Student: The target is a ChsH2 C-terminal OB-fold domain-containing protein from Burkholderiaceae.

Target sequence: MMPVPIESARSKYLQGLASGKLLYQFDRVAGVPVFFPREVGPSGRPDALEWRCSAGFGAIYAITVFHPKGRAPYPIVIVELDEGFRLMSTVIGDCAGLSIGSRVRAGFEATADEYRVVFEVVR

Starting nanobody sequence: ELQLVESGGGLVQAGGSLTVSCAASGRSIRRYALAWSRQAPGKERELVAGINGADVTKYADTVKGRFTISRDNAKNTLYLQMNSLKPEDTAMYYCAAKRVFRPEDEGYFDYWGQGTQVTVSG

Computed backbone of the complex, before any changes:
Amino acid sequence: MMPVPIESARSKYLQGLASGKLLYQFDRVAGVPVFFPREVGPSGRPDALEWRCSAGFGAIYAITVFHPKGRAPYPIVIVELDEGFRLMSTVIGDCAGLSIGSRVRAGFEATADEYRVVFEVVR
Amino acid sequence: ELQLVESGGGLVQAGGSLTVSCAASGRSIRRYALAWSRQAPGKERELVAGINGADVTKYADTVKGRFTISRDNAKNTLYLQMNSLKPEDTAMYYCAAKRVFRPEDEGYFDYWGQGTQVTVSG
């Protein structure tokens, strides 16, 4: 195996997804989560950022239904994770009754190039 | 609705080789995590090999070095090449798939084939 070069924040995040982990950052000085991964958080101090792993539970913060031409509609959602950060995604599986506040949990779906976070409804 | 059909099983002598195939239909396998599991009579089903959408592979210790999992997205087919077969490899071999991966769901799959029998005589 070739040695791995120094990782960017994005690269570490993507490797986390491939391992079934939703990584995010936390700015220890500002006391807030940081998403999308970056080199500097709100405190302005790069040494304040630490990596954390989300438990993957959250709620729908915003939802719309996208109607692509010639294909079945699907939801576009913003999910607020219980750790206090948000991300844009979709919901896989049964979406009946899906609304703002619906509880969801993260899963990981392979694409041609990388993994992405998707969500499924929790009961 | 993804459908999986295994083929290529049969009788083979110990030390021999065999390739089993899993033809998928209804949906492209490109985004799926895929696996081969096997079940011998009187034993629980065990995961043999897995391959995800990024072609990362995983093998049970009992088959590592002897079996190779691969897939051909253009043919929508999953393969298991089995070399240096032993009588203890005798089992019904099942193709399995899931779209959404989670570590806590390891070993669980959404779609299963009916299986193909591999019998290794000694």

Tutor: Every structure and outcome here is a computed prediction, with nothing measured in an experiment.

Student: Numbering each chain sequentially, what does R102→N do in the binder's CDR3?

Tutor: Predicted affinity decreases. The binder's R102 forms a salt bridge with target E120, hydrogen-bonds to the backbone of target A106, and lies against target R105 and G107. Asparagine is neutral and much shorter, so it probably cannot span those partners. The candidate has no reliable pose, which leaves its new contacts unknown.

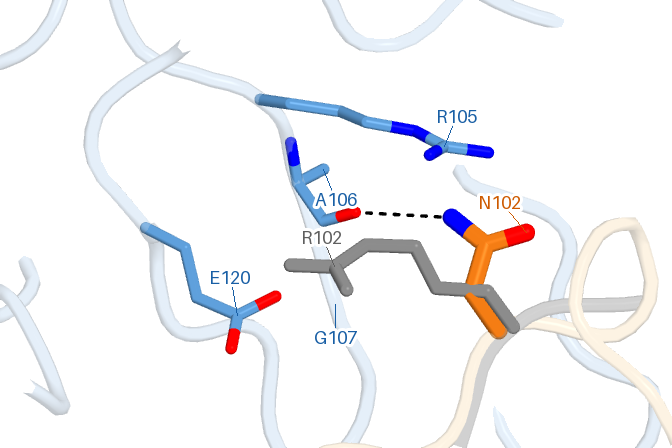
R102→N near target R105, A106, G107 and E120, with the old side chain in gray, the new one in orange and target residues in blue. These views use one predicted model apiece and draw its polar contacts as dashes; the text goes by what most predictions agree on, which may be fewer bonds.

Student: What about R102→H?

Tutor: It comes out behind in the prediction, and its placement on the target is uncertain. Histidine can donate a hydrogen bond, but it is mostly uncharged at neutral pH and lacks arginine's reach, so it is likely a poor partner for target E120.

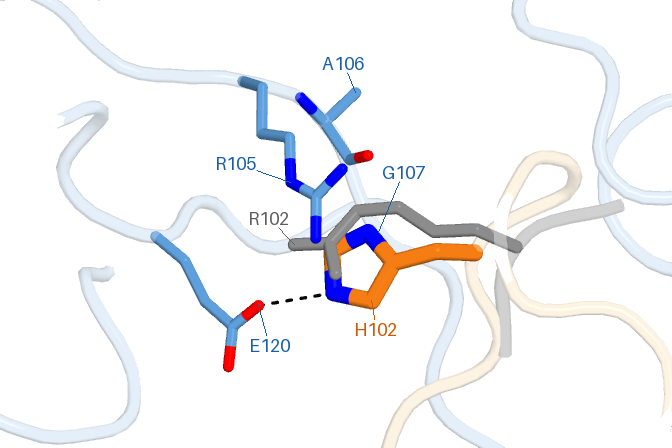
R102→H beside target R105, A106, G107 and E120.

Student: How does R31→F + V100→Y fare?

Tutor: The pair is predicted to be strongly deleterious. In CDR1, the binder's R31 pairs with target E109, a salt bridge phenylalanine cannot make. In CDR3, V100 nestles among target I92, G107, V118 and E120, where tyrosine may be too bulky. No dependable complex emerges, and the effects of the two substitutions cannot be separated.

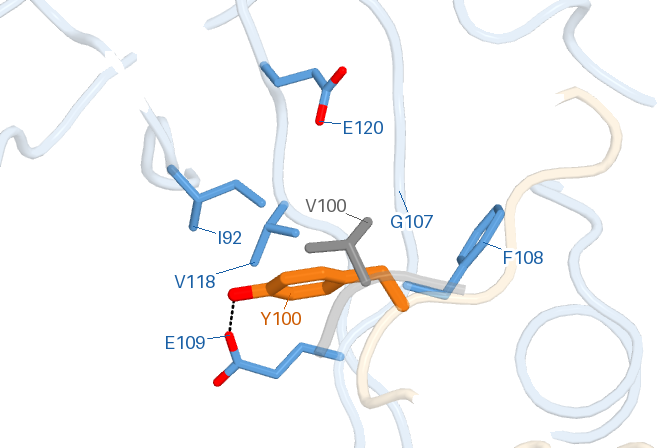
V100→Y among target I92, G107, F108, E109, V118 and E120.

Student: And D105→N in CDR3?

Tutor: This candidate is predicted to bind more weakly, with no clear docking position. The binder's D105 makes a salt bridge with the target's R105. Asparagine keeps nearly the same shape while removing the charge, which suggests that the negative charge is what counts here.

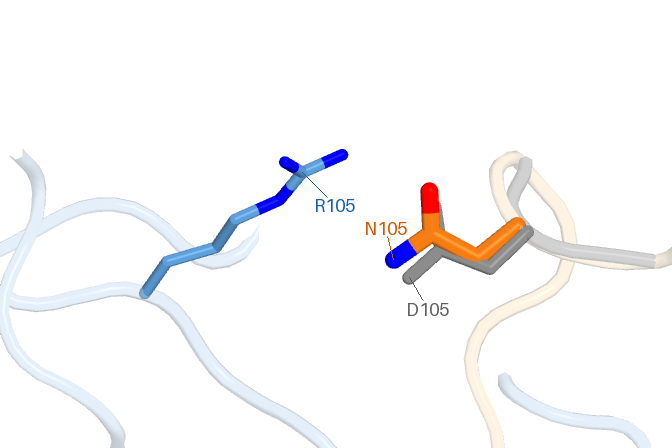
The binder's D105→N next to the target's R105.

Student: What happens with R31→G?

Tutor: It is predicted to destabilize the complex. Glycine removes the side chain that pairs with target E109, although it also removes a positive charge close to target R116. It may make CDR1 more flexible as well. The pose is too uncertain to show which effect dominates.

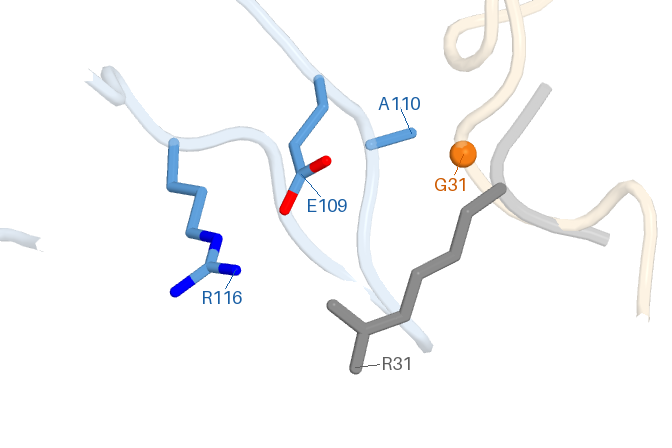
R31→G with target E109, A110 and R116.

Student: What does E104→S do in CDR3?

Tutor: Predicted affinity falls, and the binder has no well-defined placement. Its E104 only grazes target R105 in the parent sequence, so direct contacts explain little. Glutamate may attract that arginine from a distance in a way that short, neutral serine cannot.

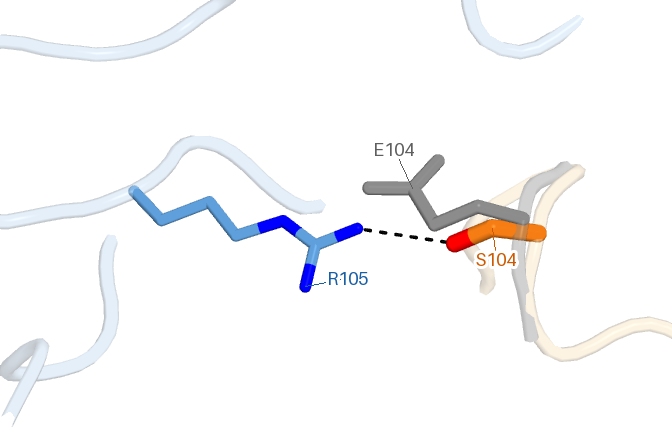
E104→S near target R105.

Student: How about N52→R in CDR2?

Tutor: It comes out ahead in the prediction. The binder's N52 rests against target Y115 and hydrogen-bonds to it. Arginine gives up that packing, keeps a hydrogen bond to Y115, and adds one to the backbone of target A18. Its length plausibly lets it link these two parts of the surface. Elsewhere, the binder's E104 gains a salt bridge with target R105. This candidate replaces the starting design as the parent sequence.

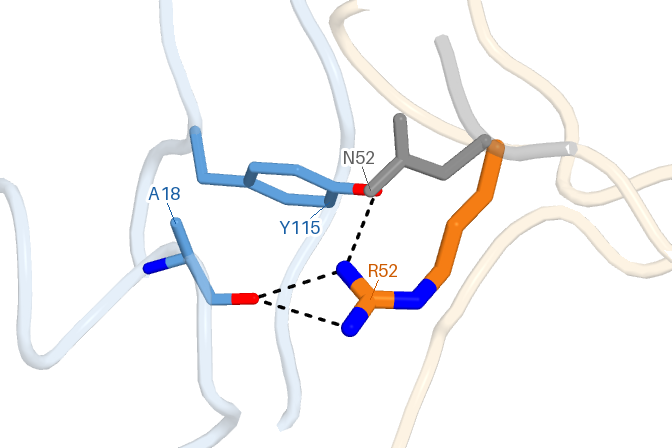
N52→R with target A18 and Y115.

Student: On that parent sequence, what does R31→A do?

Tutor: It is predicted to be about neutral, so R31 stays. Alanine only brushes target E109 and A110, and losing the salt bridge to E109 may be offset by relief from the like charge of target R116. Glycine removes the same charge yet comes out behind, so loop flexibility or the different parent sequence may account for the contrast.

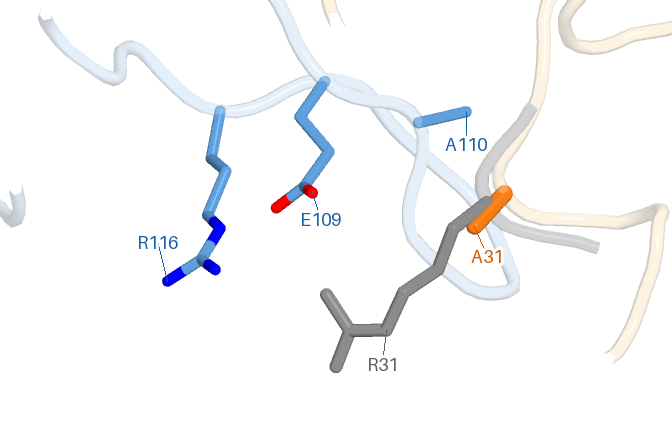
R31→A beside target E109, A110 and R116.

Student: What is the outcome of R30→E + F101→T?

Tutor: Predicted affinity decreases sharply, and no trustworthy pose remains. The binder's R30, in CDR1, has only a glancing contact with target A110. Its F101, in CDR3, lies against target G20 and F108 and forms a backbone-to-backbone hydrogen bond with F108. Threonine could in principle keep that bond but offers far less packing surface. Losing the ring is a plausible cause, though the charge reversal at binder position 30 may contribute.

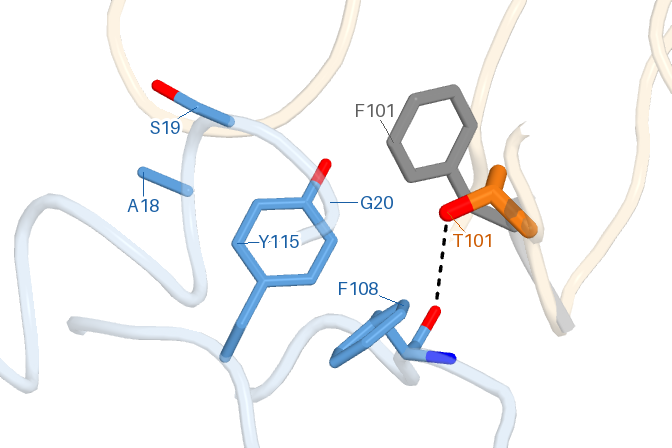
F101→T near target A18, S19, G20, F108 and Y115.

Student: And R99→K + R102→N?

Tutor: The candidate comes out far behind in the prediction, without a settled binding mode. In CDR3, the binder's R99 packs against target I92 and E109 and forms a salt bridge with the latter. Lysine keeps the charge but lacks the flat guanidinium group. Since R102→N is already deleterious alone in the starting design, the cost of lysine, if any, is unknown.

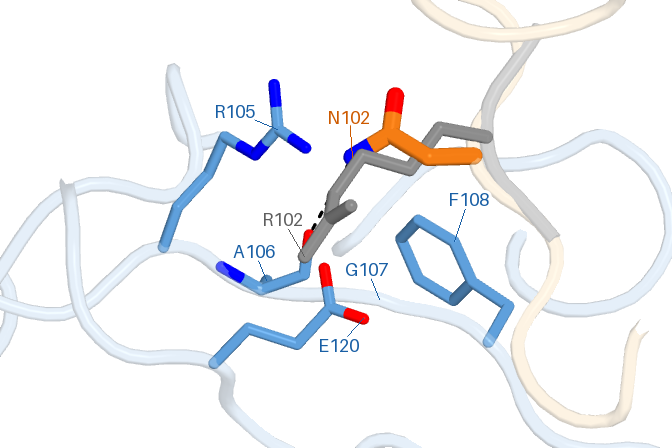
R102→N with target R105, A106, G107, F108 and E120.

Student: What does E104→P do?

Tutor: It is predicted to destabilize the complex greatly. In this parent sequence, the binder's E104 has a salt bridge with target R105, which proline cannot supply. Proline also restricts the backbone and may reshape CDR3, though there is no reliable structure to confirm that. Together with the serine result, this points to a preference for an acidic residue.

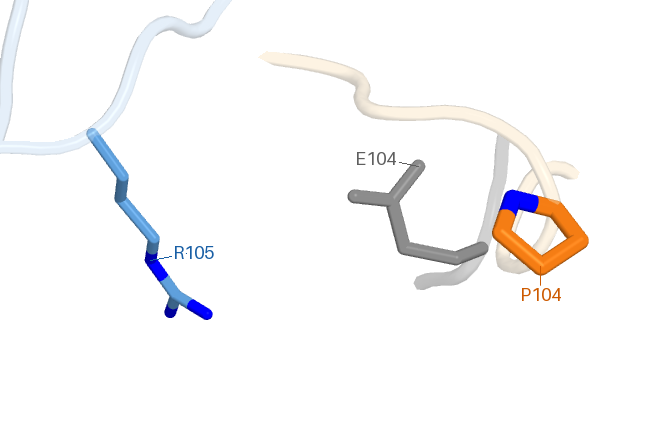
E104→P next to target R105.

Student: How does R102→H fare now that the binder carries R52?

Tutor: It is predicted to bind much more weakly, and its pose is again unresolved. The binder's R102 still links target E120 with the backbone of target A106 in the parent sequence. The altered CDR2 contacts apparently cannot make up for replacing it.

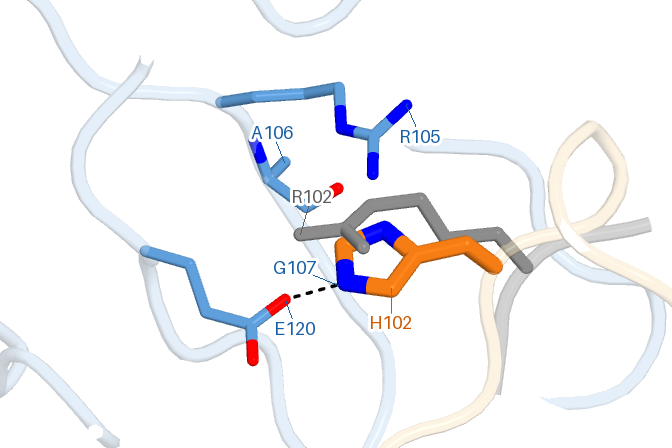
R102→H near target R105, A106, G107 and E120.

Student: What about R102→S?

Tutor: Serine is predicted to be highly deleterious, leaving no credible docked arrangement. It is small, so crowding is an unlikely explanation. Asparagine, histidine and serine all lack arginine's length and steady positive charge. The likely lesson is that reaching target E120 and the nearby backbone outweighs any repulsion from target R105.

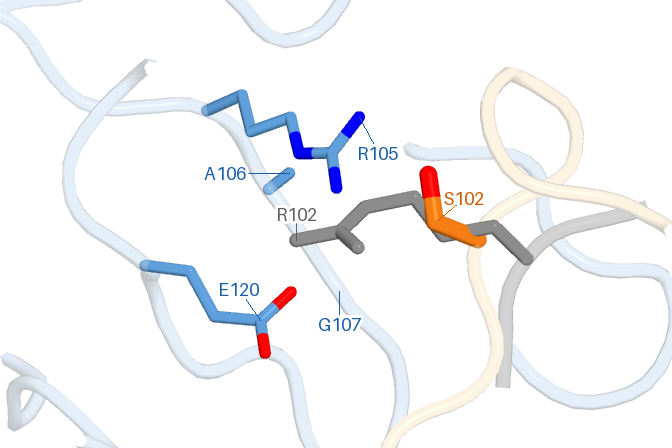
R102→S beside target R105, A106, G107 and E120.

Student: What happens with A54→K + V56→N in CDR2?

Tutor: Predicted affinity increases, and both substitutions enter the parent sequence. Neither original residue has a persistent target contact. Now the binder's K54 rests on target A112, and its N56 lightly touches target A18 and Y115. The binder's R31 also gains packing against target T111, while its R52 and the backbone of its G53 lose hydrogen bonds to target Y115. A longer side chain and a more polar one may suit this edge of the interface, but neither can take the credit alone.

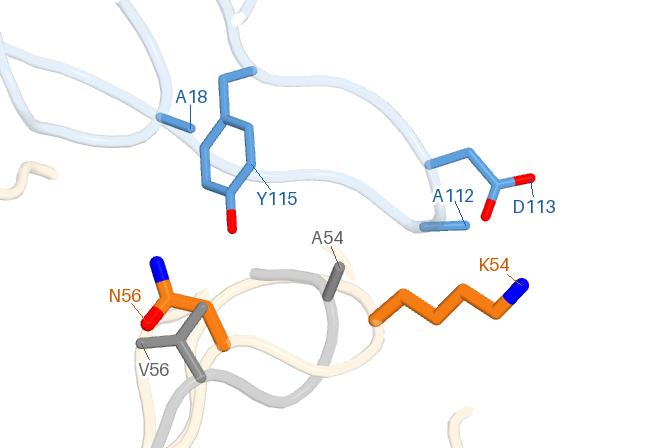
A54→K + V56→N with target A18, A112, D113 and Y115.

Student: And S28→D + N56→V?

Tutor: That pair comes out behind in the prediction and is not kept. Binder position 28, in CDR1, has no lasting target contact as serine or aspartate. Restoring valine at 56 removes the light contacts with target A18 and Y115. The binder's R52 and G53 regain their hydrogen bonds to Y115, while its R31 stops packing against target E109. Recovering those bonds is evidently not enough. The result fits a preference for N56, but the new charge at 28 could also be responsible.

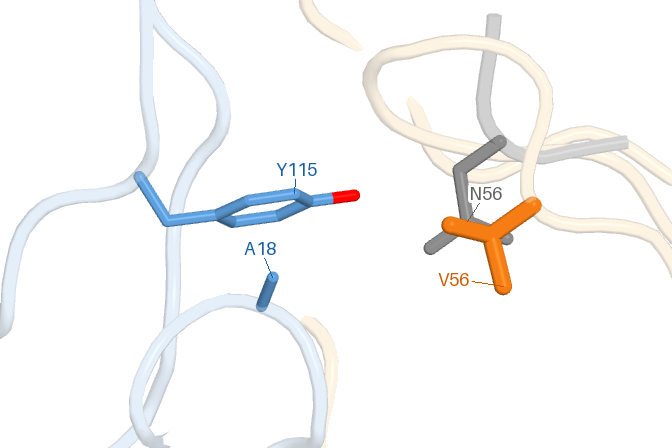
N56→V near target A18 and Y115.

Student: What does A33→T do in CDR1?

Tutor: It is predicted to be beneficial and joins the parent sequence. Neither alanine nor threonine keeps a contact with the target, so direct interactions do not explain the gain. The binder's R52 now packs against target Y115, which suggests that threonine may help position neighboring binder residues.

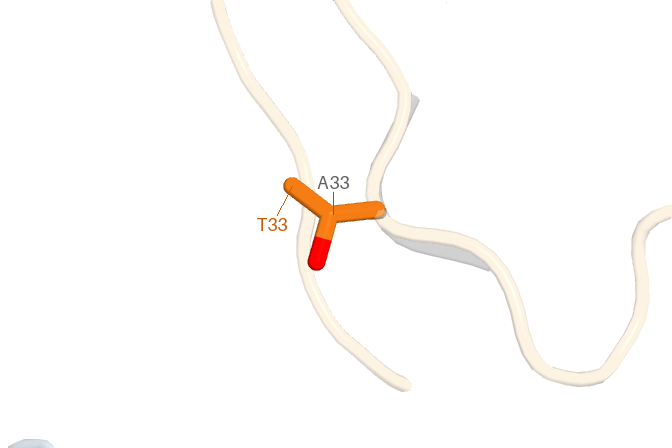
A33→T in the binder, with no target residue close enough to be drawn.

Student: Which design is best overall?

Tutor: The one carrying A33→T + N52→R + A54→K + V56→N. It is predicted to bind much more tightly than the starting design, and its interface is modelled with confidence.

Final sequence: ELQLVESGGGLVQAGGSLTVSCAASGRSIRRYTLAWSRQAPGKERELVAGIRGKDNTKYADTVKGRFTISRDNAKNTLYLQMNSLKPEDTAMYYCAAKRVFRPEDEGYFDYWGQGTQVTVSG

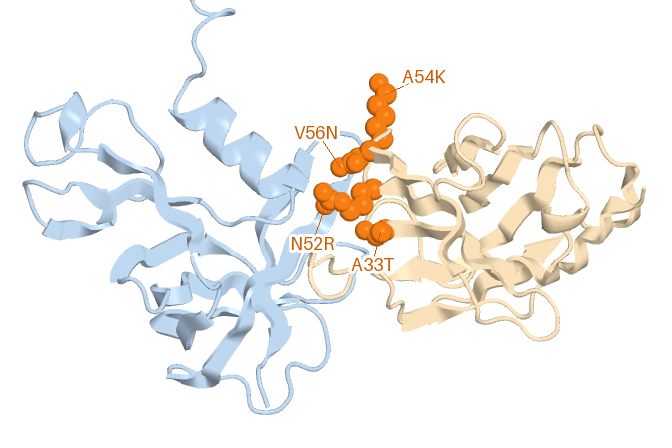
The whole final complex, with the target in pale blue, the binder in pale orange and the side chains that differ from the start as orange spheres.

Student: What does this target want from a binder?

Tutor: The predictions favor a CDR3 that fits closely along the target strand from R105 to E109. The clearest preference is for arginine at binder position 102, reaching target E120 and the strand's backbone. Acidic residues at binder positions 104 and 105 are also favored near target R105, although only E104 holds that salt bridge in the final model.

The binder's R99 pairs with target E109, its compact V100 sits against target I92 and V118, and its F101 and P103 cover target G20, with F101 also bonding to the backbone of target F108. Keeping these is reasonable, though R99, V100 and F101 are changed only in paired substitutions, and P103 is untested.

In CDR2, the predictions favor a long hydrogen-bond donor at 52, reaching the backbone of target A18. They also favor K54 and N56 together, which in the final model pack against target A112 and hydrogen-bond to target Y115, respectively. In CDR1, threonine at 33 seems to help indirectly, and position 31 tolerates alanine with R52 present.

They disfavor shorter, neutral residues at binder position 102, loss of either negative charge at 104 and 105, and glycine at 31. With less certainty, they also argue against a bulky ring at 100 or a small polar residue at 101.